# Reading a Nanobody Interface, Side Chain by Side Chain

Our target is a bacterial DUF1653 domain-containing protein: MQEITIGKTYRHYKGNVYKIIALGRHSETLEDMVVYQSVETGEVWVRPKAMWNDIIKDDTFRFTLL

Our starting binder is a nanobody: QVQLQESGGGLEQPGGSLRLSCATSGVTSRILVIGWYRQAPGKQRELVATFLLLFGTNYADFVEGRFTISRDNAKNTVYLQMNGLRPEDTAVYYCHAVRRPGSEGPTVDYWGQGTQVTVSS

Folding the sequences together gives this model.
């Protein structure tokens, strides 16, 4: 399992490319969170860290390190 | 379609320099990522340096300031200036691009055939 590091670039399984811009914690649930930004549009997203390395189907990862 | 053609690889001594070139041809609009990867024998291919559309230059940690990515838009060419070469830099270096051909379609990877860089020990 690759360590999730600010500045690393990943491709989402649907094809979009993102850069990790911050790591944080959900203030109510205390869940670790990954903040990432599209290299194409600049849109910012947030997702639980636990979901980052998920396998969606067969050998397809949710995010693949570029 | 995008075609990528690398050149500039070769044999060098430790501490030496090489400049790799990646000529791009075909449709260059909507390129999100373009740059360089490398693969040494028995190892996985790894990022060296890339341009990201909205973030500019992006370097792997092992580069440690020794390599510089640049581009000449008039020539549709991306360069990797490699200084301070070390034996561990020995690898095949690939030009890589990620493009979105359609406005809402998937992204597509393009790879060159690679150029060998060998640094003597």
């Amino acid at each position: 399992m690759q360590e999730i590091t600010i500045g690393k670039t990943y491709r989402h399984y649907k094809g979009n490319v993102y850069k990790i811009i911050a790591l944080g914690r959900h203030s109510e649930t205390l869940e670790d969170m990954v903040v990432y930004q599209s290299v194409e549009t600049g849109e910012v997203w947030v997702r639980p860290k636990a979901m980052w390395n998920d396998i969606i189907k067969d050998d397809t990862f949710r995010f693949t390190l570029l | 379609q995008v075609q990528l053609q690398e050149s500039g690889g070769g044999l060098e001594q430790p501490g030496g320099s090489l400049r790799l070139s990646c000529a791009t041809s075909g449709v260059t609009s909507r390129i999100l990522v373009i740059g360089w990867y490398r693969q040494a024998p028995g190892k996985q291919r790894e990022l060296v340096a890339t341009f990201l559309l909205l973030f500019g230059t992006n370097y792997a940690d092992f580069v440690e300031g020794r390599f510089t990515i640049s581009r000449d838009n008039a020539k549709n060419t991306v360069y990797l200036q490699m200084n301070g070469l070390r034996p561990e830099d020995t690898a095949v270096y690939y030009c890589h691009a990620v493009r979105r051909p359609g406005s809402e379609g998937p992204t597509v990877d393009y790879w060159g055939q690679g150029t060998q860089v060998t640094v003597s020990s």

The site spans several target strands and adjoining loops. The binder's CDR1 and CDR2 cover target V17, V39 and E40, CDR3 reaches target R11, G15 and N16, and framework Y37 rests on target L66.

Every structure here, and every verdict on binding, is computed rather than measured. Numbering is sequential along each chain, not by an antibody scheme. Substitutions are always in the binder, and the parent sequence is the best design so far.

## Candidate 1

We begin with L32I+G56N+V98I+V108T, and the predicted hold on the target loosens. In CDR1, I32 keeps target V17 and E40 but loses V39. In CDR3, I98 settles against target V17 and L66, while N56 and T108 make no lasting contact. Other contacts also appear, so the interface doesn't readily explain the setback.

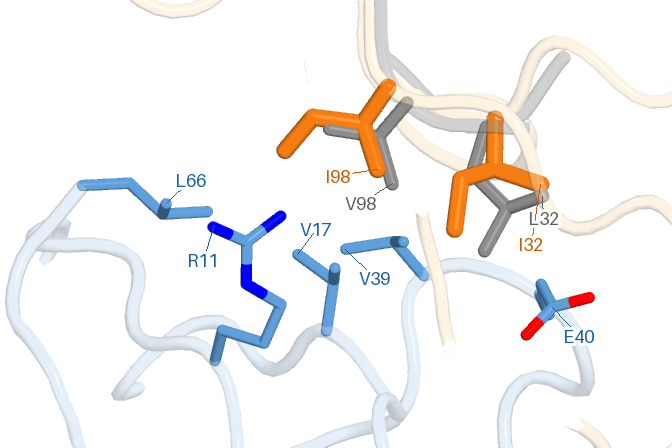
L32I and V98I near target V17, V39 and L66, with old side chains gray, new ones orange and target residues blue. These views use one predicted model apiece and draw its polar contacts as dashes; only those that persist from model to model count as bonds in the text.

## Candidate 2

L53F+F55W+R100P+D109S is predicted to underperform the parent sequence badly. No reliable pose emerges, so we reason from the old contacts. Binder R100 and D109 form salt bridges with target E40 and R11, and neither proline nor serine can supply those charges.

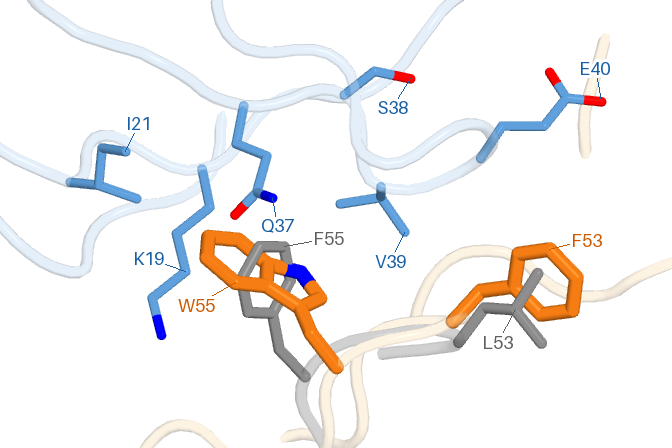
F55W and L53F near target K19, V39 and E40.

## Candidate 3

L53V+L54W+T107S+D109Y is expected to bind far more loosely, and its placement is uncertain. In the parent, CDR2's L54 lies against target V39, E40 and T41, where tryptophan may be too bulky. The charge facing target R11 also goes.

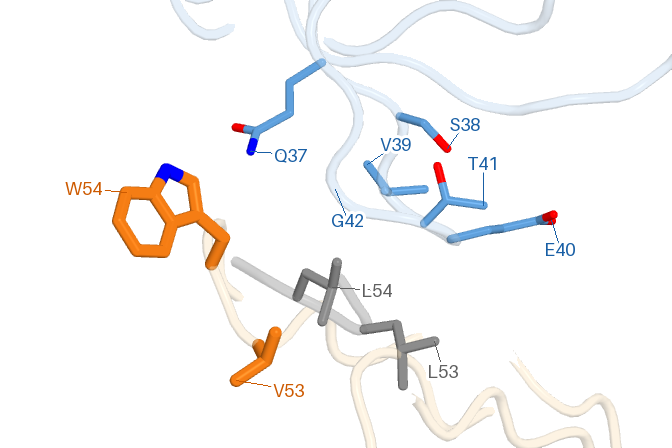
L54W and L53V near target V39, E40 and T41.

## Candidate 4

With L32A+L54R+F55E+T107I, predicted binding heads sharply downward, and no convincing complex forms. All three hydrophobic side chains around target V39 become small or charged, plausibly dismantling that patch.

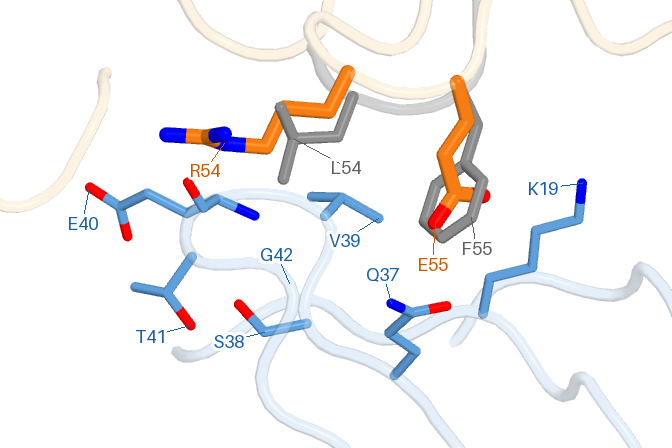
L54R and F55E, laid onto the parent's pose, near target K19, V39 and E40.

## Candidate 5

With L52Y+L54S, the modelled association deteriorates, and the pose is unresolved. Binder L52 only grazes target T9 and K19, but that needn't mean there is room for a ring. Serine, meanwhile, offers little of L54's packing surface.

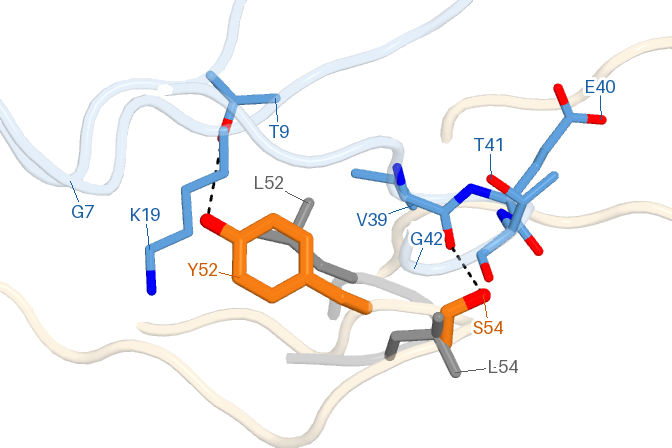
L54S and L52Y near target T9, K19 and V39.

## Candidate 6

Try F55N+D109W, and the predicted grip is much weaker, with no dependable pose. Binder F55 lies across target K19, Q37 and V39. Asparagine would cover less of that surface, and tryptophan cannot replace D109's salt bridge.

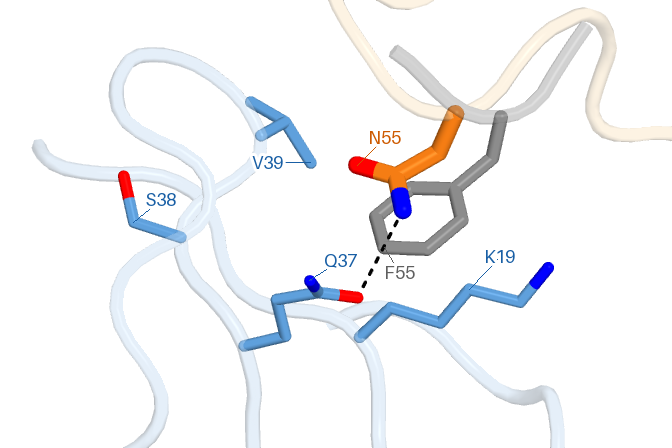
F55N near target K19, Q37 and V39.

## Candidate 7

L32I+L52I+F55D+V98I falls short of the parent sequence in the prediction. D55 gains a salt bridge with target K19 but gives up Q37 and V39. Although I52 and I98 pack more closely, I32 leaves target V39, binder L54 loses its backbone hydrogen bond to it, and binder Y37 leaves target L66. The new charge pair apparently doesn't compensate.

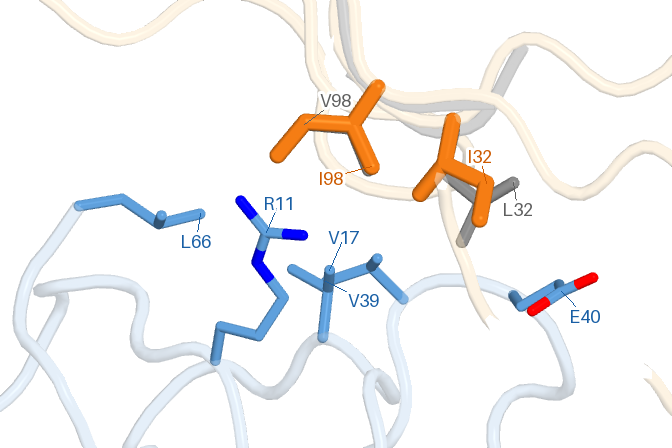
L32I and V98I near target R11, V17, V39 and L66.

## Candidate 8

L53P+R100S is predicted to bind more loosely, without a trustworthy pose. Both original residues touch target E40, and R100 also hydrogen-bonds to target N16. Serine lacks arginine's reach and charge, and proline may distort CDR2.

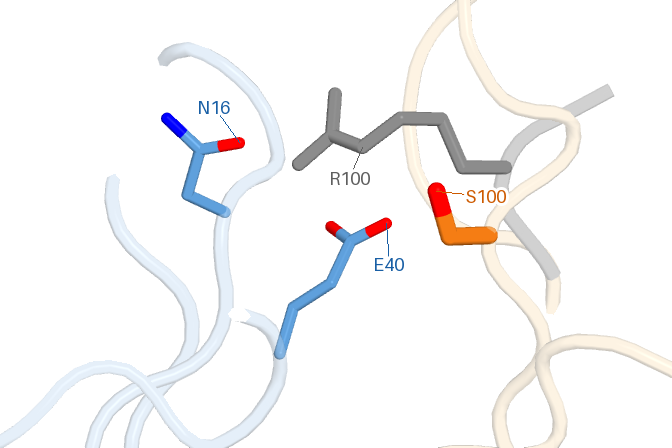
R100S near target N16 and E40.

## Candidate 9

For L32H+L52H, computed binding drops steeply, and the binder finds no clear position. Two leucines become polar rings, which may suit L32's hydrophobic neighbors, target V17 and V39, particularly poorly.

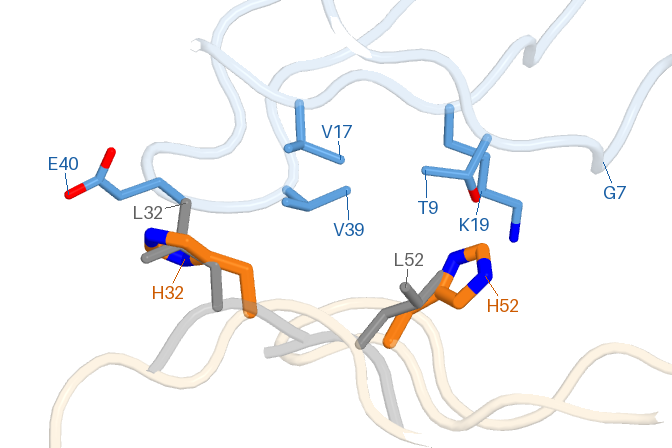
L32H and L52H near target T9, V17 and V39.

## Candidate 10

With F55M+R100E, the predicted association weakens, and the pose is doubtful. Methionine stays hydrophobic, but glutamate would put a negative charge beside target E40, possibly turning attraction into repulsion.

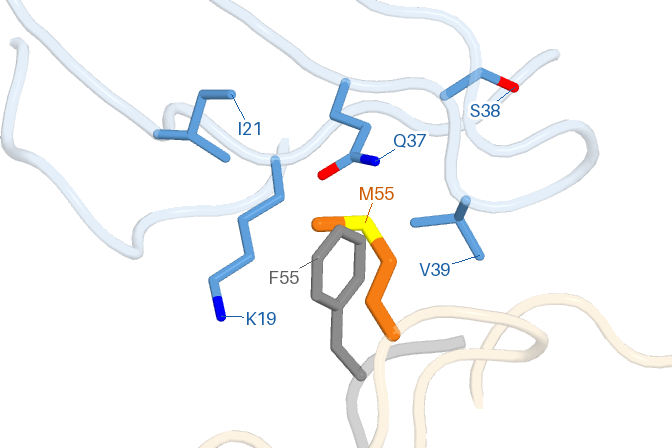
F55M near target K19, Q37 and V39.

## Candidate 11

Now L53M+F55W+R100L+T107G: the expected hold is far looser, with no settled arrangement. Leucine cannot reproduce R100's polar contacts, and glycine removes the T107 side chain that sits against target G15. Either could contribute, as could the larger ring at 55.

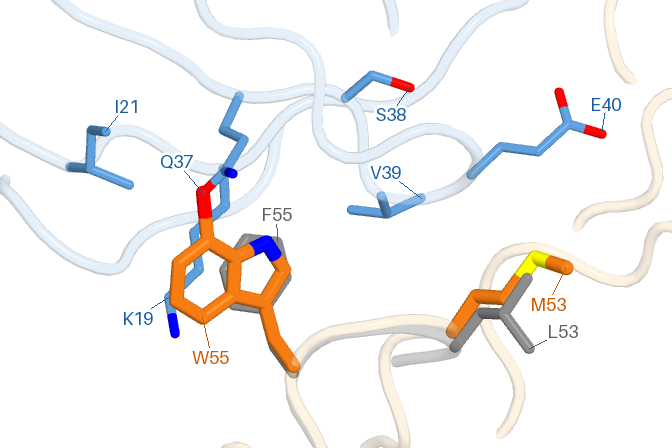
F55W and L53M near target K19, V39 and E40.

## Candidate 12

L52P+R100A is predicted to trail the parent sequence by a wide margin, again without a credible pose. Alanine cannot bridge to target E40, and proline may strain the CDR2 backbone. We cannot separate those effects.

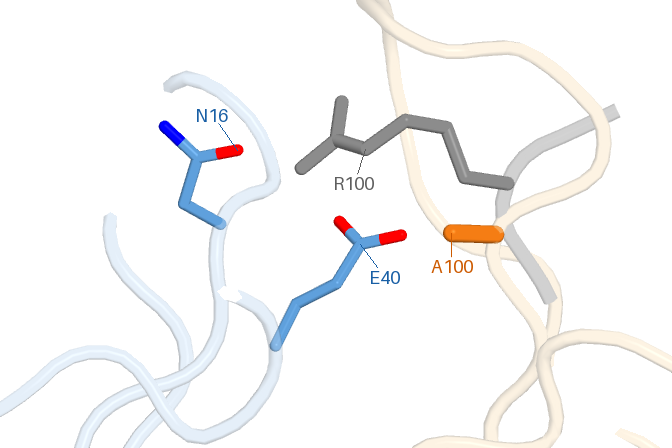
R100A near target N16 and E40.

## Candidate 13

L54P+F55L+T107D+D109S comes out much weaker in the modelling, its docking undetermined. Proline restricts the backbone just where L54 hydrogen-bonds to target V39, and serine removes the charge paired with target R11. We learn little about F55L or T107D individually.

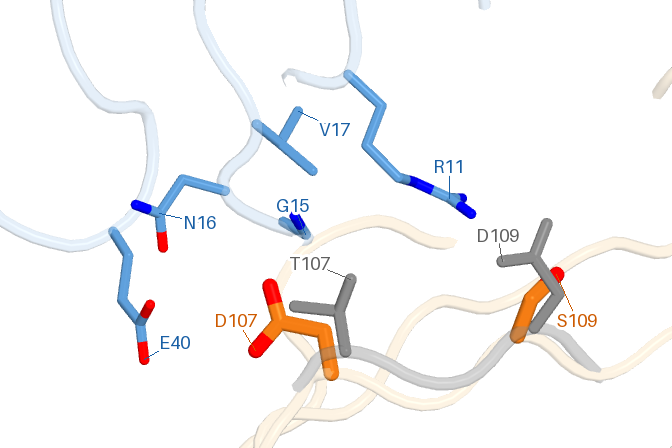
T107D and D109S, laid onto the parent's pose, near target R11 and G15.

## Candidate 14

With V33I+L52I, predicted binding moves upward, and this becomes the parent sequence. CDR1's I33 only brushes target T9, V17 and L66, while I52 now packs against target V39. Binder F55 adds target I21, and binder T107 trades packing on target G15 for V17, gaining a backbone-to-backbone hydrogen bond with G15. These modest hydrophobic substitutions seem to refine the fit.

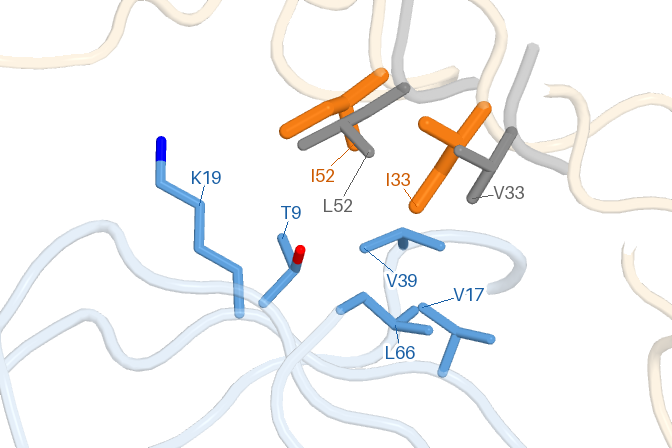
V33I and L52I near target T9, V17 and V39.

## Candidate 15

With L54M+N58R, the modelled association worsens. M54 keeps the backbone bond to target V39 but shifts its packing from E40 to G42. R58, also in CDR2, hydrogen-bonds to target G7's backbone and touches K8. Its positive charge near that lysine might be costly, but the contacts don't settle the cause.

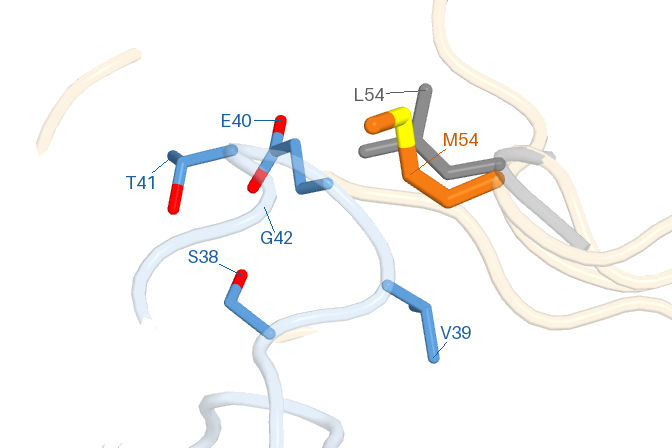
L54M near target V39, E40, T41 and G42.

## Candidate 16

Make F55D+P106G, and the predicted hold slackens greatly, leaving no reliable pose. Aspartate would forfeit much of the ring's coverage of target K19, I21, Q37 and V39. Binder P106 scarcely meets the target, but glycine may make CDR3 floppier.

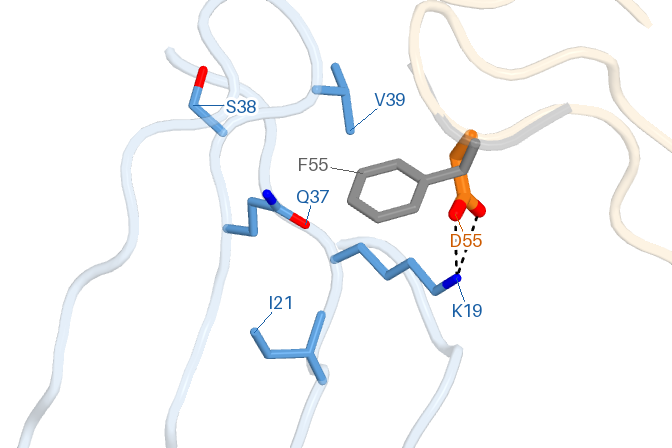
F55D near target K19, I21, Q37 and V39.

## Candidate 17

T28I+R30G+I52L+F55L is predicted to outperform the parent sequence, and replaces it. The restored L52 packs against target T9, K19 and V39. L55 loses target I21 but keeps K19, Q37 and V39, so an aromatic ring appears dispensable. Positions 28 and 30 stay off the target.

Elsewhere, binder L32 and I33 close onto target V17, and binder N58 bonds to target G7's backbone. Binder L32 and L54 stop packing on target V39, and T107 loses its added backbone bond. No single substitution can claim the gain.

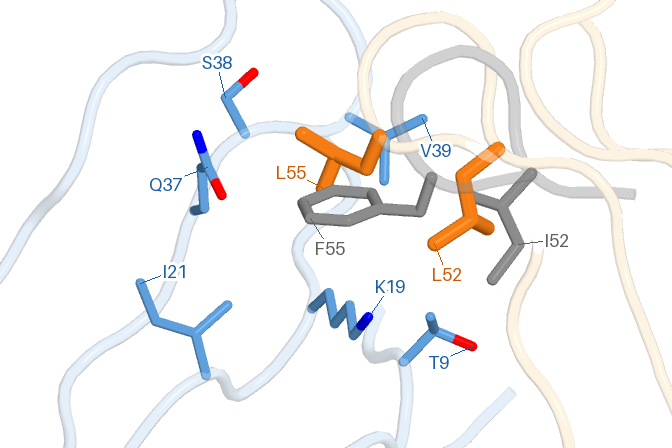
F55L and I52L near target T9, K19, Q37 and V39.

## Candidate 18

T57P+V98I is expected to bind more tightly than the parent sequence, and is kept. Where V98 merely skims the surface, the larger I98 packs against target V17 and L66, though binder Y37 loses a hydrogen bond to L66's backbone. P57 makes no lasting contact and may stiffen CDR2. V98I also appears in candidates 1 and 7, so its value may depend on its company.

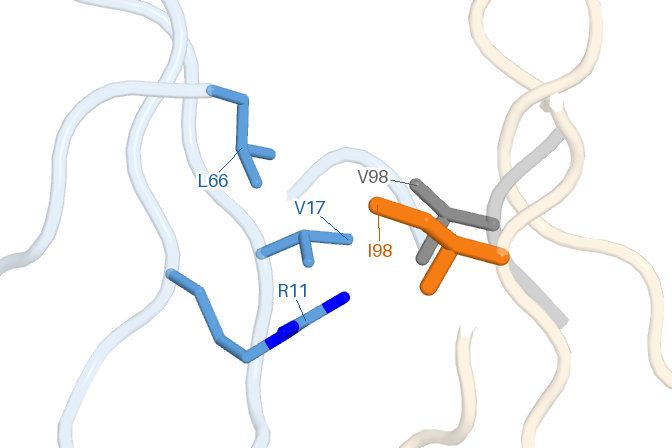
V98I near target R11, V17 and L66.

## What this target wants

The best design overall is candidate 18: QVQLQESGGGLEQPGGSLRLSCATSGVISGILIIGWYRQAPGKQRELVATFLLLLGPNYADFVEGRFTISRDNAKNTVYLQMNGLRPEDTAVYYCHAIRRPGSEGPTVDYWGQGTQVTVSS

It carries T28I+R30G+V33I+F55L+T57P+V98I and is predicted to bind far better than the start, with moderate confidence in its interface.

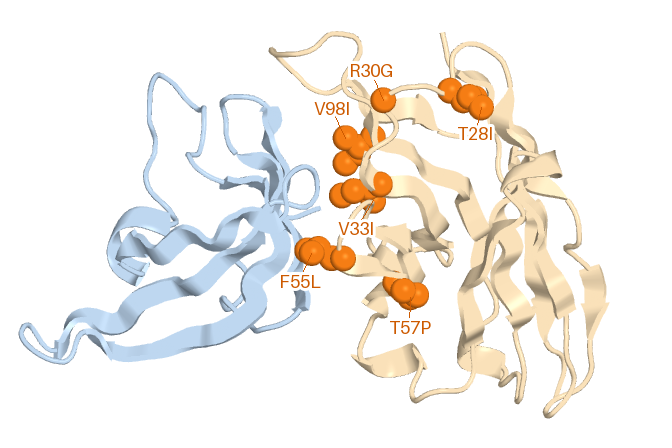
The final complex, with the target pale blue, the binder pale orange and side chains that differ from the start as orange spheres.

The predictions favor a core of medium-sized aliphatic side chains. Binder L32, I33 and I98 gather around target V17; I33, L52 and L55 cover target V39; and I98 joins framework Y37 on target L66. Binder L54 packs against target E40 and T41 while its backbone bonds to V39.

Around that core, they favor matched polar partners: binder R100 with target E40 and N16, D109 with target R11, T107 with target R11 and G15, and N58 with target G7 and K19.

Because substitutions always come in groups, the cautions are inferences. The predictions discourage removing either salt bridge, placing charged or polar side chains at binder positions 32, 54 or 55, putting rings at 52 or tryptophan at 54 or 55, and introducing proline at 52 through 54. What they favor is small adjustments to hydrophobic shape, with both charge pairs left intact.